# Designing a minibinder for a Lokiarchaeota GRAM domain-containing protein

The target is a GRAM domain-containing protein from Candidatus Lokiarchaeota archaeon.

Target sequence: MPLFKKRTREIKQKFAGNDILLTSRGANFFGQESKGLGQIRGNGVLLLTNKELYFGMWTPKKDLKIPIVAIKSIENPKSFLGKSVLRKLLKINFINDGDDLDAAAWYVKDLVSWTQELEQLIRNIKNF

Starting binder sequence: DEHEEDDDEEERREIRELIRQYYEEGEELVEELRRAKNSNNRRARRRLRRRIRLYLESAAGILEEILRFARREGRSEQQ

Predicted structure:
Amino acid sequence: MPLFKKRTREIKQKFAGNDILLTSRGANFFGQESKGLGQIRGNGVLLLTNKELYFGMWTPKKDLKIPIVAIKSIENPKSFLGKSVLRKLLKINFINDGDDLDAAAWYVKDLVSWTQELEQLIRNIKNF
Amino acid sequence: DEHEEDDDEEERREIRELIRQYYEEGEELVEELRRAKNSNNRRARRRLRRRIRLYLESAAGILEEILRFARREGRSEQQ
């Protein structure tokens, strides 16, 4: 049985009334540019709906919500915030709550699906 | 039955990976402490204290999950 089953269930229940397009259990959070030196990395659940990208850290219980409309671009670099890895990351460039350009990145297993789904949602928004 | 053994091995792998990532975060924290002391930067030290608190909260959560896993294995052996 997976680690943090209760916390993961709580996170998914927040979106029970929504169409969840993707979920990644154990997504590894590499940080957020605007948070600086006081932030912590951790694992959790990365979840995509047609309205937002949501990350809920298992421990400590923190979350990050990025509305799809706020996303500017998607990248797949091998480094983020001065950390280099052997595998490509999901990096999201977005406008944060303070109206500043920001970025966050994760390692996820199915990076291609995550990138394609996010790009499709962004395209759909542009066509309105 | 074989699926149950695969699930336990997957959970052990997840525990090992979680512990590894926790140690890596701790190593970065120790290095940041050294830099903050050498630079005498009060703002950096204040932010670092907050990060230390969060790091300890993460440790408590990880420990709780490890103990929960260990209790499950103990019950299986008794039965």

All structures and binding effects here come from computation rather than measurement.

## 1. Arg51Leu

Q: After Arg51Leu, how well is the binder predicted to bind?

A: Probably about as well as before. The mutation replaces a positive charge on the binder's second helix with a hydrophobic side chain. Neither version settles into a reliable pose, so there are no contacts to compare. The starting design remains the parent, the best design so far, on which the next mutant is built.

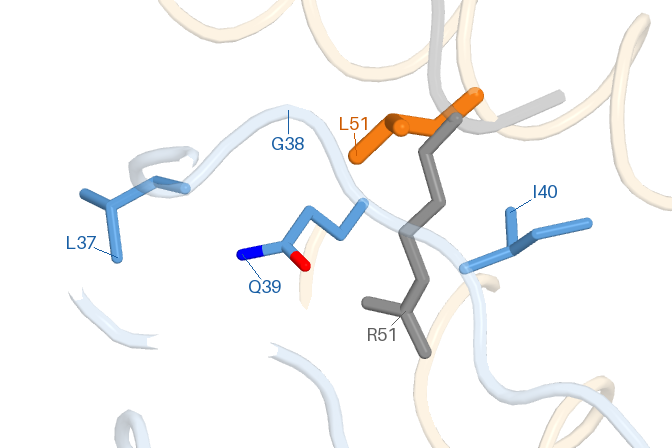
Arg51Leu near target Leu37, Gly38, Gln39 and Ile40, with the old side chain gray, the new one orange and target residues blue. These views use one predicted model apiece and draw its polar contacts as dashes; some don't hold up in repeat predictions, and the text doesn't count them.

## 2. Glu28Met

Q: Would you expect Glu28Met to loosen the binder's hold on the target?

A: Yes, the predicted hold loosens. Methionine puts a flexible, nonpolar chain in place of an acid on the first helix. The binder's placement is uncertain before and after, leaving the decline unexplained, and the parent keeps Glu28.

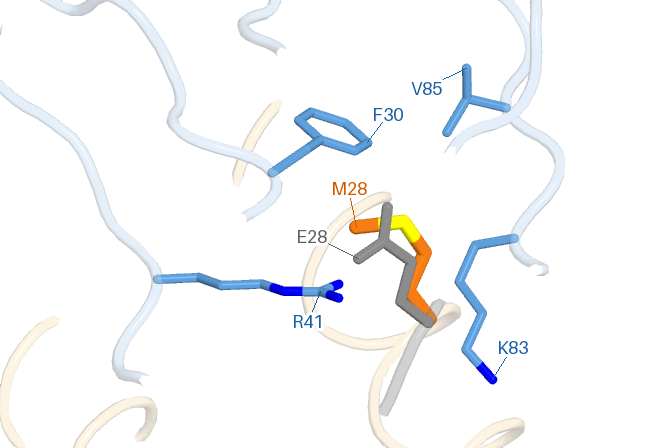
Glu28Met with target Phe30, Arg41, Lys83 and Val85.

## 3. Glu24Gln/Glu65Gln

Q: Is it correct to say that Glu24Gln/Glu65Gln outperforms the parent in predicted binding?

A: No, it underperforms. Each helix loses a negative charge while keeping a side chain of similar shape. There is still no dependable pose, and the loss cannot be assigned to either mutation. Both are dropped.

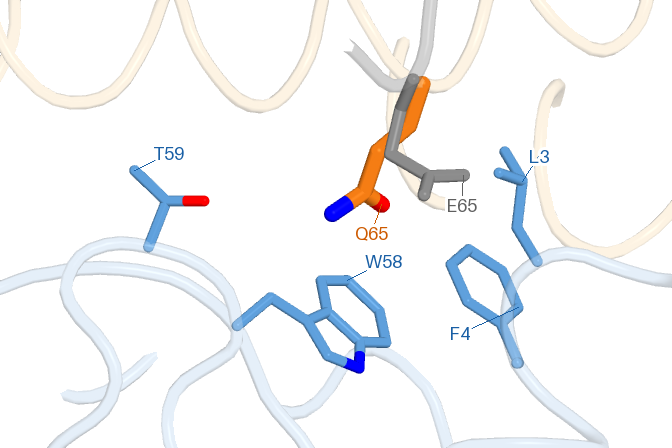
Glu65Gln with target Leu3, Phe4, Trp58 and Thr59.

## 4. Glu28Phe

Q: What is the verdict on Glu28Phe: tighter, looser or the same binding?

A: About the same, by prediction. An aromatic ring is tolerated where methionine was not, but with the binder still lacking a defined position, no contact accounts for the difference. The parent is unchanged.

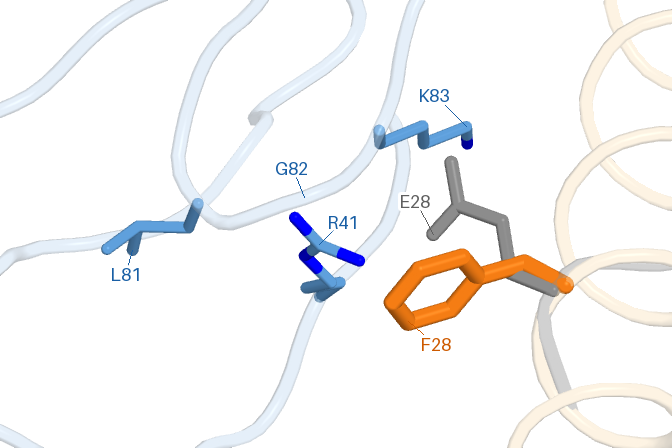
Glu28Phe with target Arg41, Leu81, Gly82 and Lys83.

## 5. Glu11Lys

Q: Suppose you need a binder at least as good as the parent. Does Glu11Lys clear that bar?

A: No, its predicted binding falls short. The mutation reverses a charge early in the first helix. Extra positive charge may be unwelcome to a target rich in lysine and arginine, though without a trustworthy pose that is only a guess. Glu11 stays.

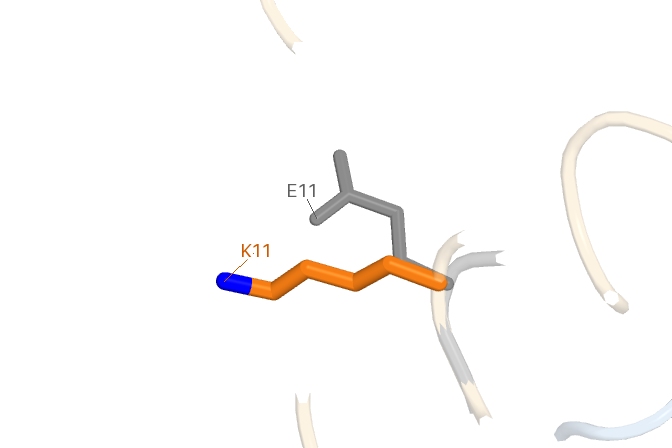
Glu11Lys, with no target residue close enough to be drawn.

## 6. Asp7Ser

Q: How well should the binder bind after Asp7Ser?

A: Probably about as well as before. Serine removes one charge from the acidic stretch at the binder's N-terminus. The model still cannot place the binder with confidence, and the mutation is not kept.

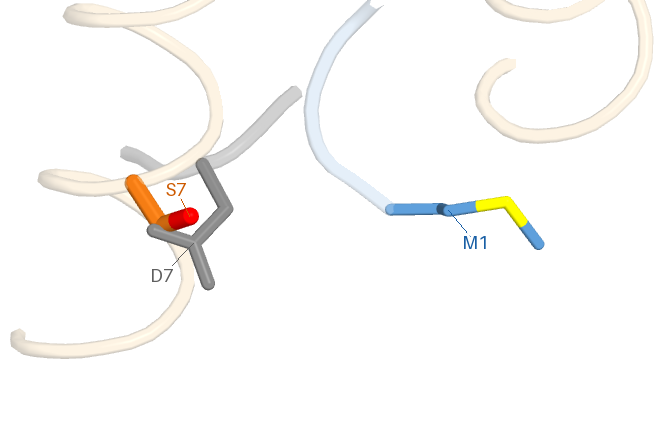
Asp7Ser with target Met1.

## 7. Glu65Asn

Q: Would you expect Glu65Asn to weaken the binder's grip?

A: Yes, the computed grip weakens. Asparagine is shorter than glutamate and uncharged. This is the second mutant to lose the acid at position 65 and fare worse, although neither offers a reliable pose to show why. The starting design remains the parent.

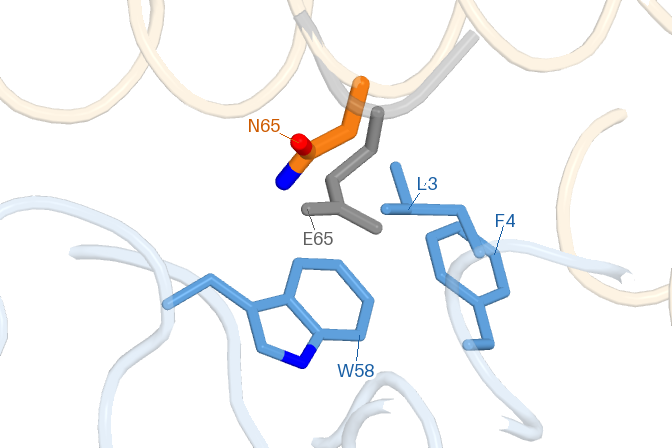
Glu65Asn with target Leu3, Phe4 and Trp58.

## 8. Gln21Asp

Q: Is it fair to say that Gln21Asp outperforms the parent?

A: Yes, it is predicted to bind better. The parent had no settled pose, but this mutant does. Asp21, on the first helix, forms salt bridges with the target's Arg41 and Arg87, hydrogen-bonds to its Asn43 and rests against its Asn28.

Glutamine can make hydrogen bonds but offers no charge to the two arginines. A short carboxylate that engages both plausibly fixes the helix in place. This mutant becomes the parent.

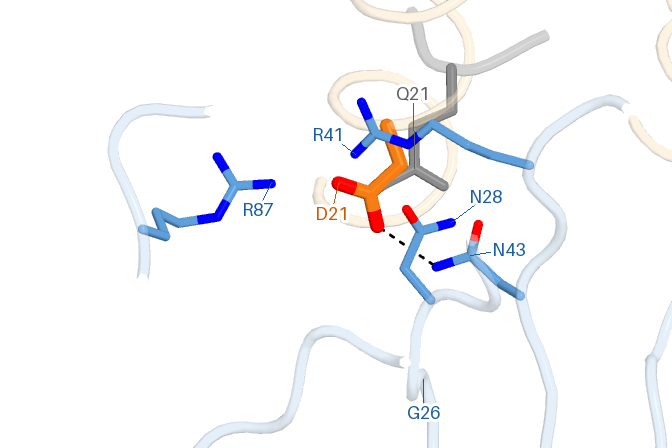
Gln21Asp with target Asn28, Arg41, Asn43 and Arg87.

## 9. Ile15Ala

Q: Does Ile15Ala make binding tighter or looser, or leave it the same?

A: Predicted binding is about the same. Ile15, on the first helix, has no persistent contact with the target, and alanine only grazes target Leu3. Elsewhere, binder Glu65 gains packing against Leu3, while binder Ser58 loses its hydrogen bond to the backbone of target Thr59. The larger side chain seems to add little to binding, but the parent retains it.

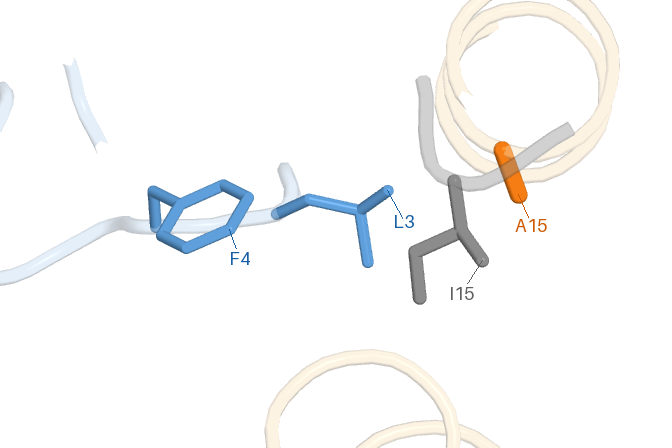
Ile15Ala with target Leu3 and Phe4.

## 10. Glu24Leu

Q: If the bar is binding at least as well as the parent, does Glu24Leu clear it?

A: Yes, it roughly matches the parent in the prediction. Glu24 forms salt bridges with target Arg41 and Arg87, whereas leucine makes no lasting contact, and binder Asp21 loses its bridges to both arginines too.

New interactions may compensate: binder Glu25 pairs with Arg41, and binder Arg51 hydrogen-bonds to the backbone of target Leu37. Yet Arg51 also nears the like-charged Arg41, so the contacts do not fully explain the tie. The parent keeps Glu24.

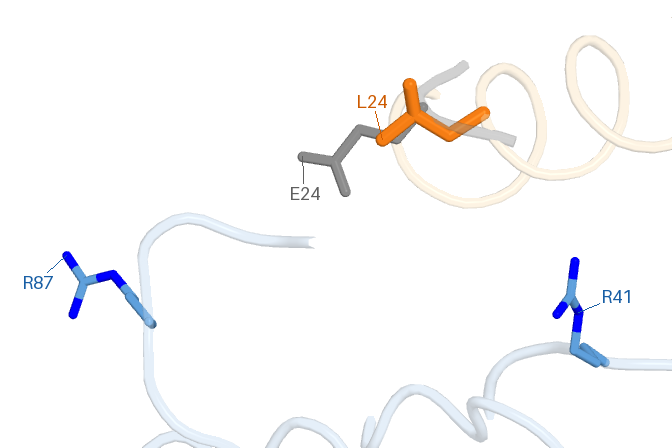
Glu24Leu with target Arg41 and Arg87.

## 11. Glu14Asn/Arg68Leu

Q: After Glu14Asn/Arg68Leu, how well does the binder bind?

A: Probably far less well than before. In the parent, Glu14 on the first helix forms a salt bridge with target Arg25, while Arg68 on the second has no regular target partner. The mutant has no reliable pose. Losing the bridge is a plausible cause, but neither mutation is tried alone, so Arg68Leu may contribute. Both are discarded.

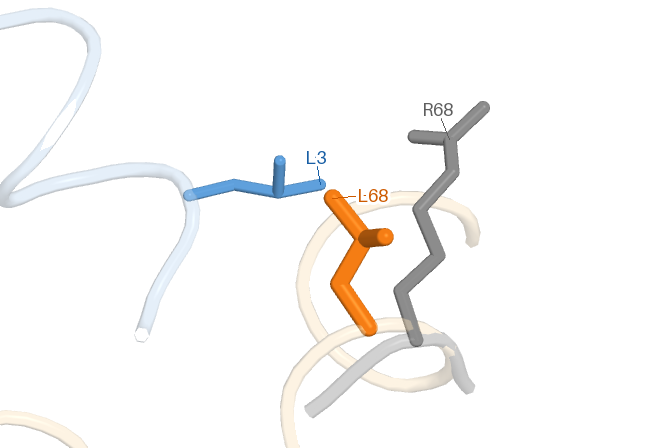
Arg68Leu with target Leu3.

## 12. Glu28Phe/Arg51Met

Q: Would you expect Glu28Phe/Arg51Met to loosen the binder's hold?

A: No, the predicted hold becomes much tighter. Glu28 had a salt bridge with target Arg41 and lay against target Lys83; phenylalanine gives up the bridge but keeps the packing. Arg51 lay against target Gly38 and Ile40, with its charge close to that of Lys83. Methionine preserves those two contacts without the repulsion. Binder Glu25 also gains contact with Lys83.

Nonpolar side chains may suit this edge of the site, where a ring can cover the lysine's hydrocarbon stem. Neither mutation can take the credit alone: the earlier neutral result for Glu28Phe came from a different parent with no defined pose. The double mutant is the new parent.

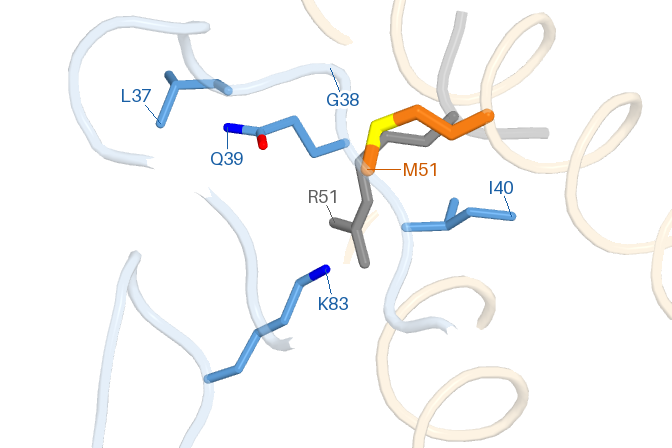
Arg51Met with target Leu37, Gly38, Ile40 and Lys83.

## 13. Glu24Met

Q: Is it correct that Glu24Met binds better than the parent?

A: No, it is predicted to underperform. Methionine trades the salt bridges to target Arg41 and Arg87 for packing on target Val85. Binder Asp21 loses its bridge to Arg41, which pairs with Glu25 instead, and binder Glu17 and Arg20 lose packing against target Lys109 and Arg87, respectively.

The hydrophobic contact apparently fails to repay these losses. Leucine was tolerated here in an earlier parent, so the cost of removing the acid may depend on the replacement and its surroundings. Glu24 stays.

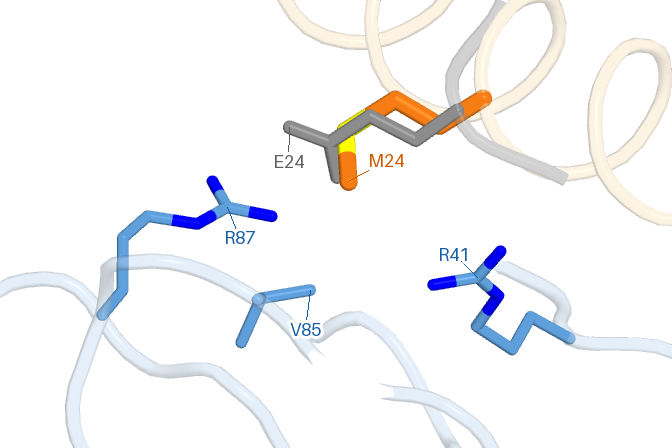
Glu24Met with target Arg41, Val85 and Arg87.

## 14. Glu65Leu

Q: What is your verdict on Glu65Leu: tighter, looser or the same?

A: Much looser, according to the prediction. Glu65 sits against target Phe4. Leucine touches both Phe4 and target Trp58, which sounds favorable, but the binder adopts a different pose. Together with the glutamine and asparagine mutants, this suggests that glutamate matters here despite its aromatic neighbor, though these contacts do not reveal why. The mutation is dropped.

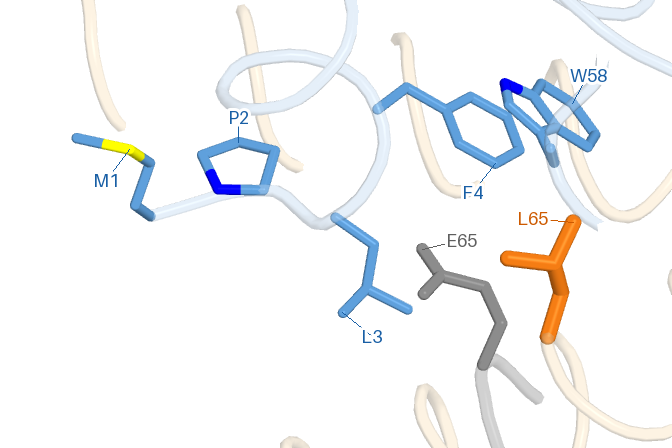
Glu65Leu with target Leu3, Phe4 and Trp58.

## 15. Leu54Ala

Q: You need a binder no worse than the parent. Does Leu54Ala qualify?

A: Yes, it is predicted to be about equal. Leu54, on the second helix, only brushes target Ile40, while the smaller alanine packs against it. A methyl group appears to be enough here, but it brings no clear gain, so Leu54 remains.

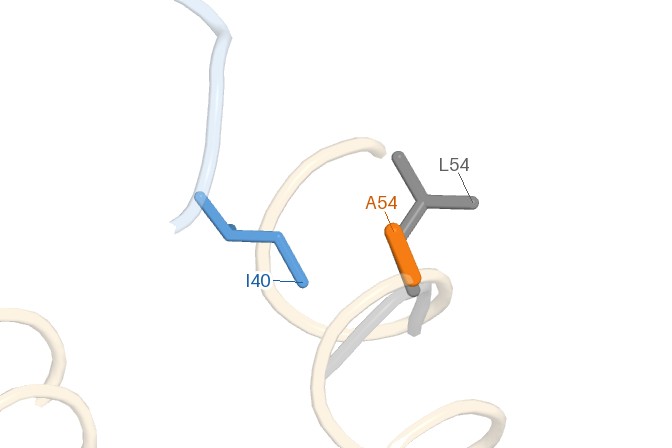
Leu54Ala with target Ile40.

## 16. Glu64Phe

Q: How well is the binder expected to bind after Glu64Phe?

A: Probably far less well than before. Glu64, on the second helix, has no consistent target contact, yet with phenylalanine there the model no longer finds a dependable pose. No lost contact at this position explains that. The ring's bulk or the missing charge might disturb the binder indirectly. The parent is unchanged.

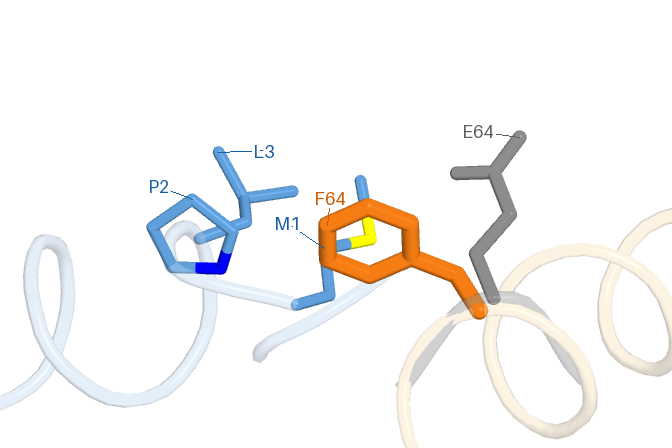
Glu64Phe with target Met1, Pro2 and Leu3.

## 17. Leu18Asp

Q: Would you expect Leu18Asp to weaken the hold on the target?

A: Yes, the modelled hold weakens greatly. Leu18, on the first helix, packs against target Asn43. With aspartate the binder takes another pose, in which Asp18 touches target Pro60 and hydrogen-bonds to the backbone of target Lys61. The original pose probably needs nonpolar packing here, since burying a carboxylate without a positive partner is costly. Leu18 is retained.

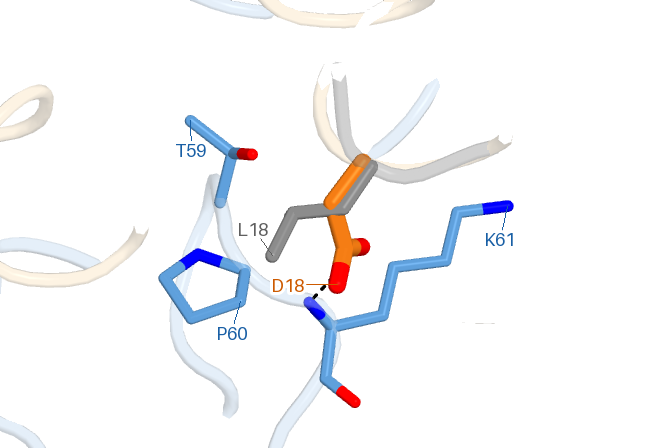
Leu18Asp with target Thr59, Pro60 and Lys61.

## 18. Glu11Thr

Q: Is it accurate to say that Glu11Thr outperforms the parent?

A: Yes, it comes out ahead in predicted binding. Glu11 made no sustained contact, whereas threonine hydrogen-bonds to the backbone of target Met1 and packs against target Leu3. Binder Leu18 also gains contact with target Trp58.

Threonine carries a hydroxyl and a methyl group on a short side chain, which seems to suit the backbone and hydrophobic residues of the target's N-terminus. The long, charged lysine tried in the starting design is a very different shape. This mutant becomes the parent.

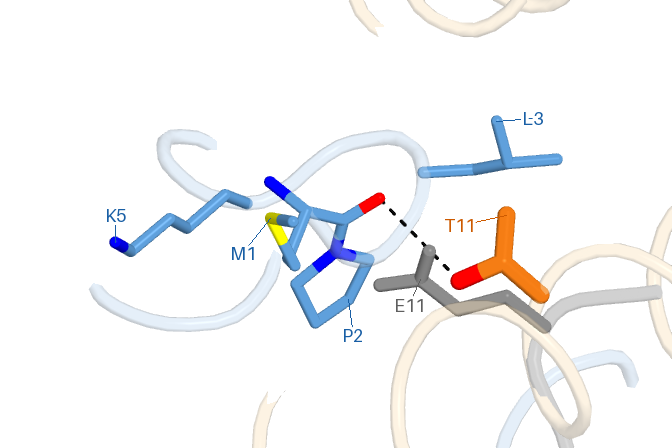
Glu11Thr with target Met1, Pro2, Leu3 and Lys5.

## 19. Glu24Arg/Arg72Ile

Q: Is binding with Glu24Arg/Arg72Ile tighter, looser or the same?

A: Looser, in the prediction. Arg24 touches target Val85 but cannot replace glutamate's salt bridges with target Arg41 and Arg87. Binder Asp21 again loses its bridge to Arg41, and Glu25 gains one. On the second helix, Ile72 packs against target Met1 just as Arg72 did.

The charge reversal near two target arginines is the likelier cause, although the mutations are not tested separately. Neither is carried forward.

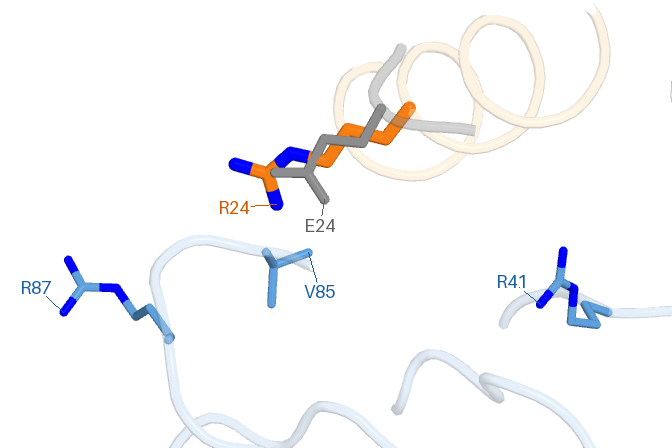
Glu24Arg with target Arg41, Val85 and Arg87.

## The final design and what the target favors

The best design is mutant 18, which carries Glu11Thr/Gln21Asp/Glu28Phe/Arg51Met. It has a confidently modelled interface and is predicted to bind far better than the starting design.

Final binder sequence: DEHEEDDDEETRREIRELIRDYYEEGEFLVEELRRAKNSNNRRARRRLRRMIRLYLESAAGILEEILRFARREGRSEQQ

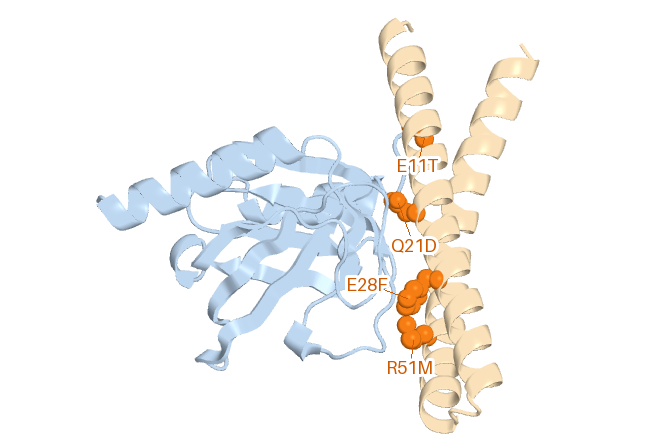
The whole final complex, with the target pale blue, the binder pale orange and side chains that differ from the start as orange spheres.

The predictions favor a first helix that presents acids to the target's basic residues. Binder Asp21 is central, pairing with Arg41 and Arg87 alongside Glu24. Binder Glu14, Glu17 and Glu25 reach target Arg25, Lys109 and Lys83, respectively. Between the acids, position 18 favors a hydrophobic side chain against target Asn43 and Trp58.

At one end of the interface, the predictions favor the nonpolar pair Phe28 and Met51, against target Lys83 and Gly38, while binder Leu54 and Tyr55 cover target Ile40. At the other end, the target's N-terminus suits a small polar threonine at binder position 11. Binder Ile62 and Glu65 pack against target Phe4, with Glu65 also hydrogen-bonding to its backbone. Positions 15 and 54 tolerate alanine.

The predictions argue against an acid at binder position 18, an aromatic ring at 64, replacing Glu65 and, less certainly, replacing Glu14 or Glu24. Positive charge facing the target's arginines and lysines also looks best avoided.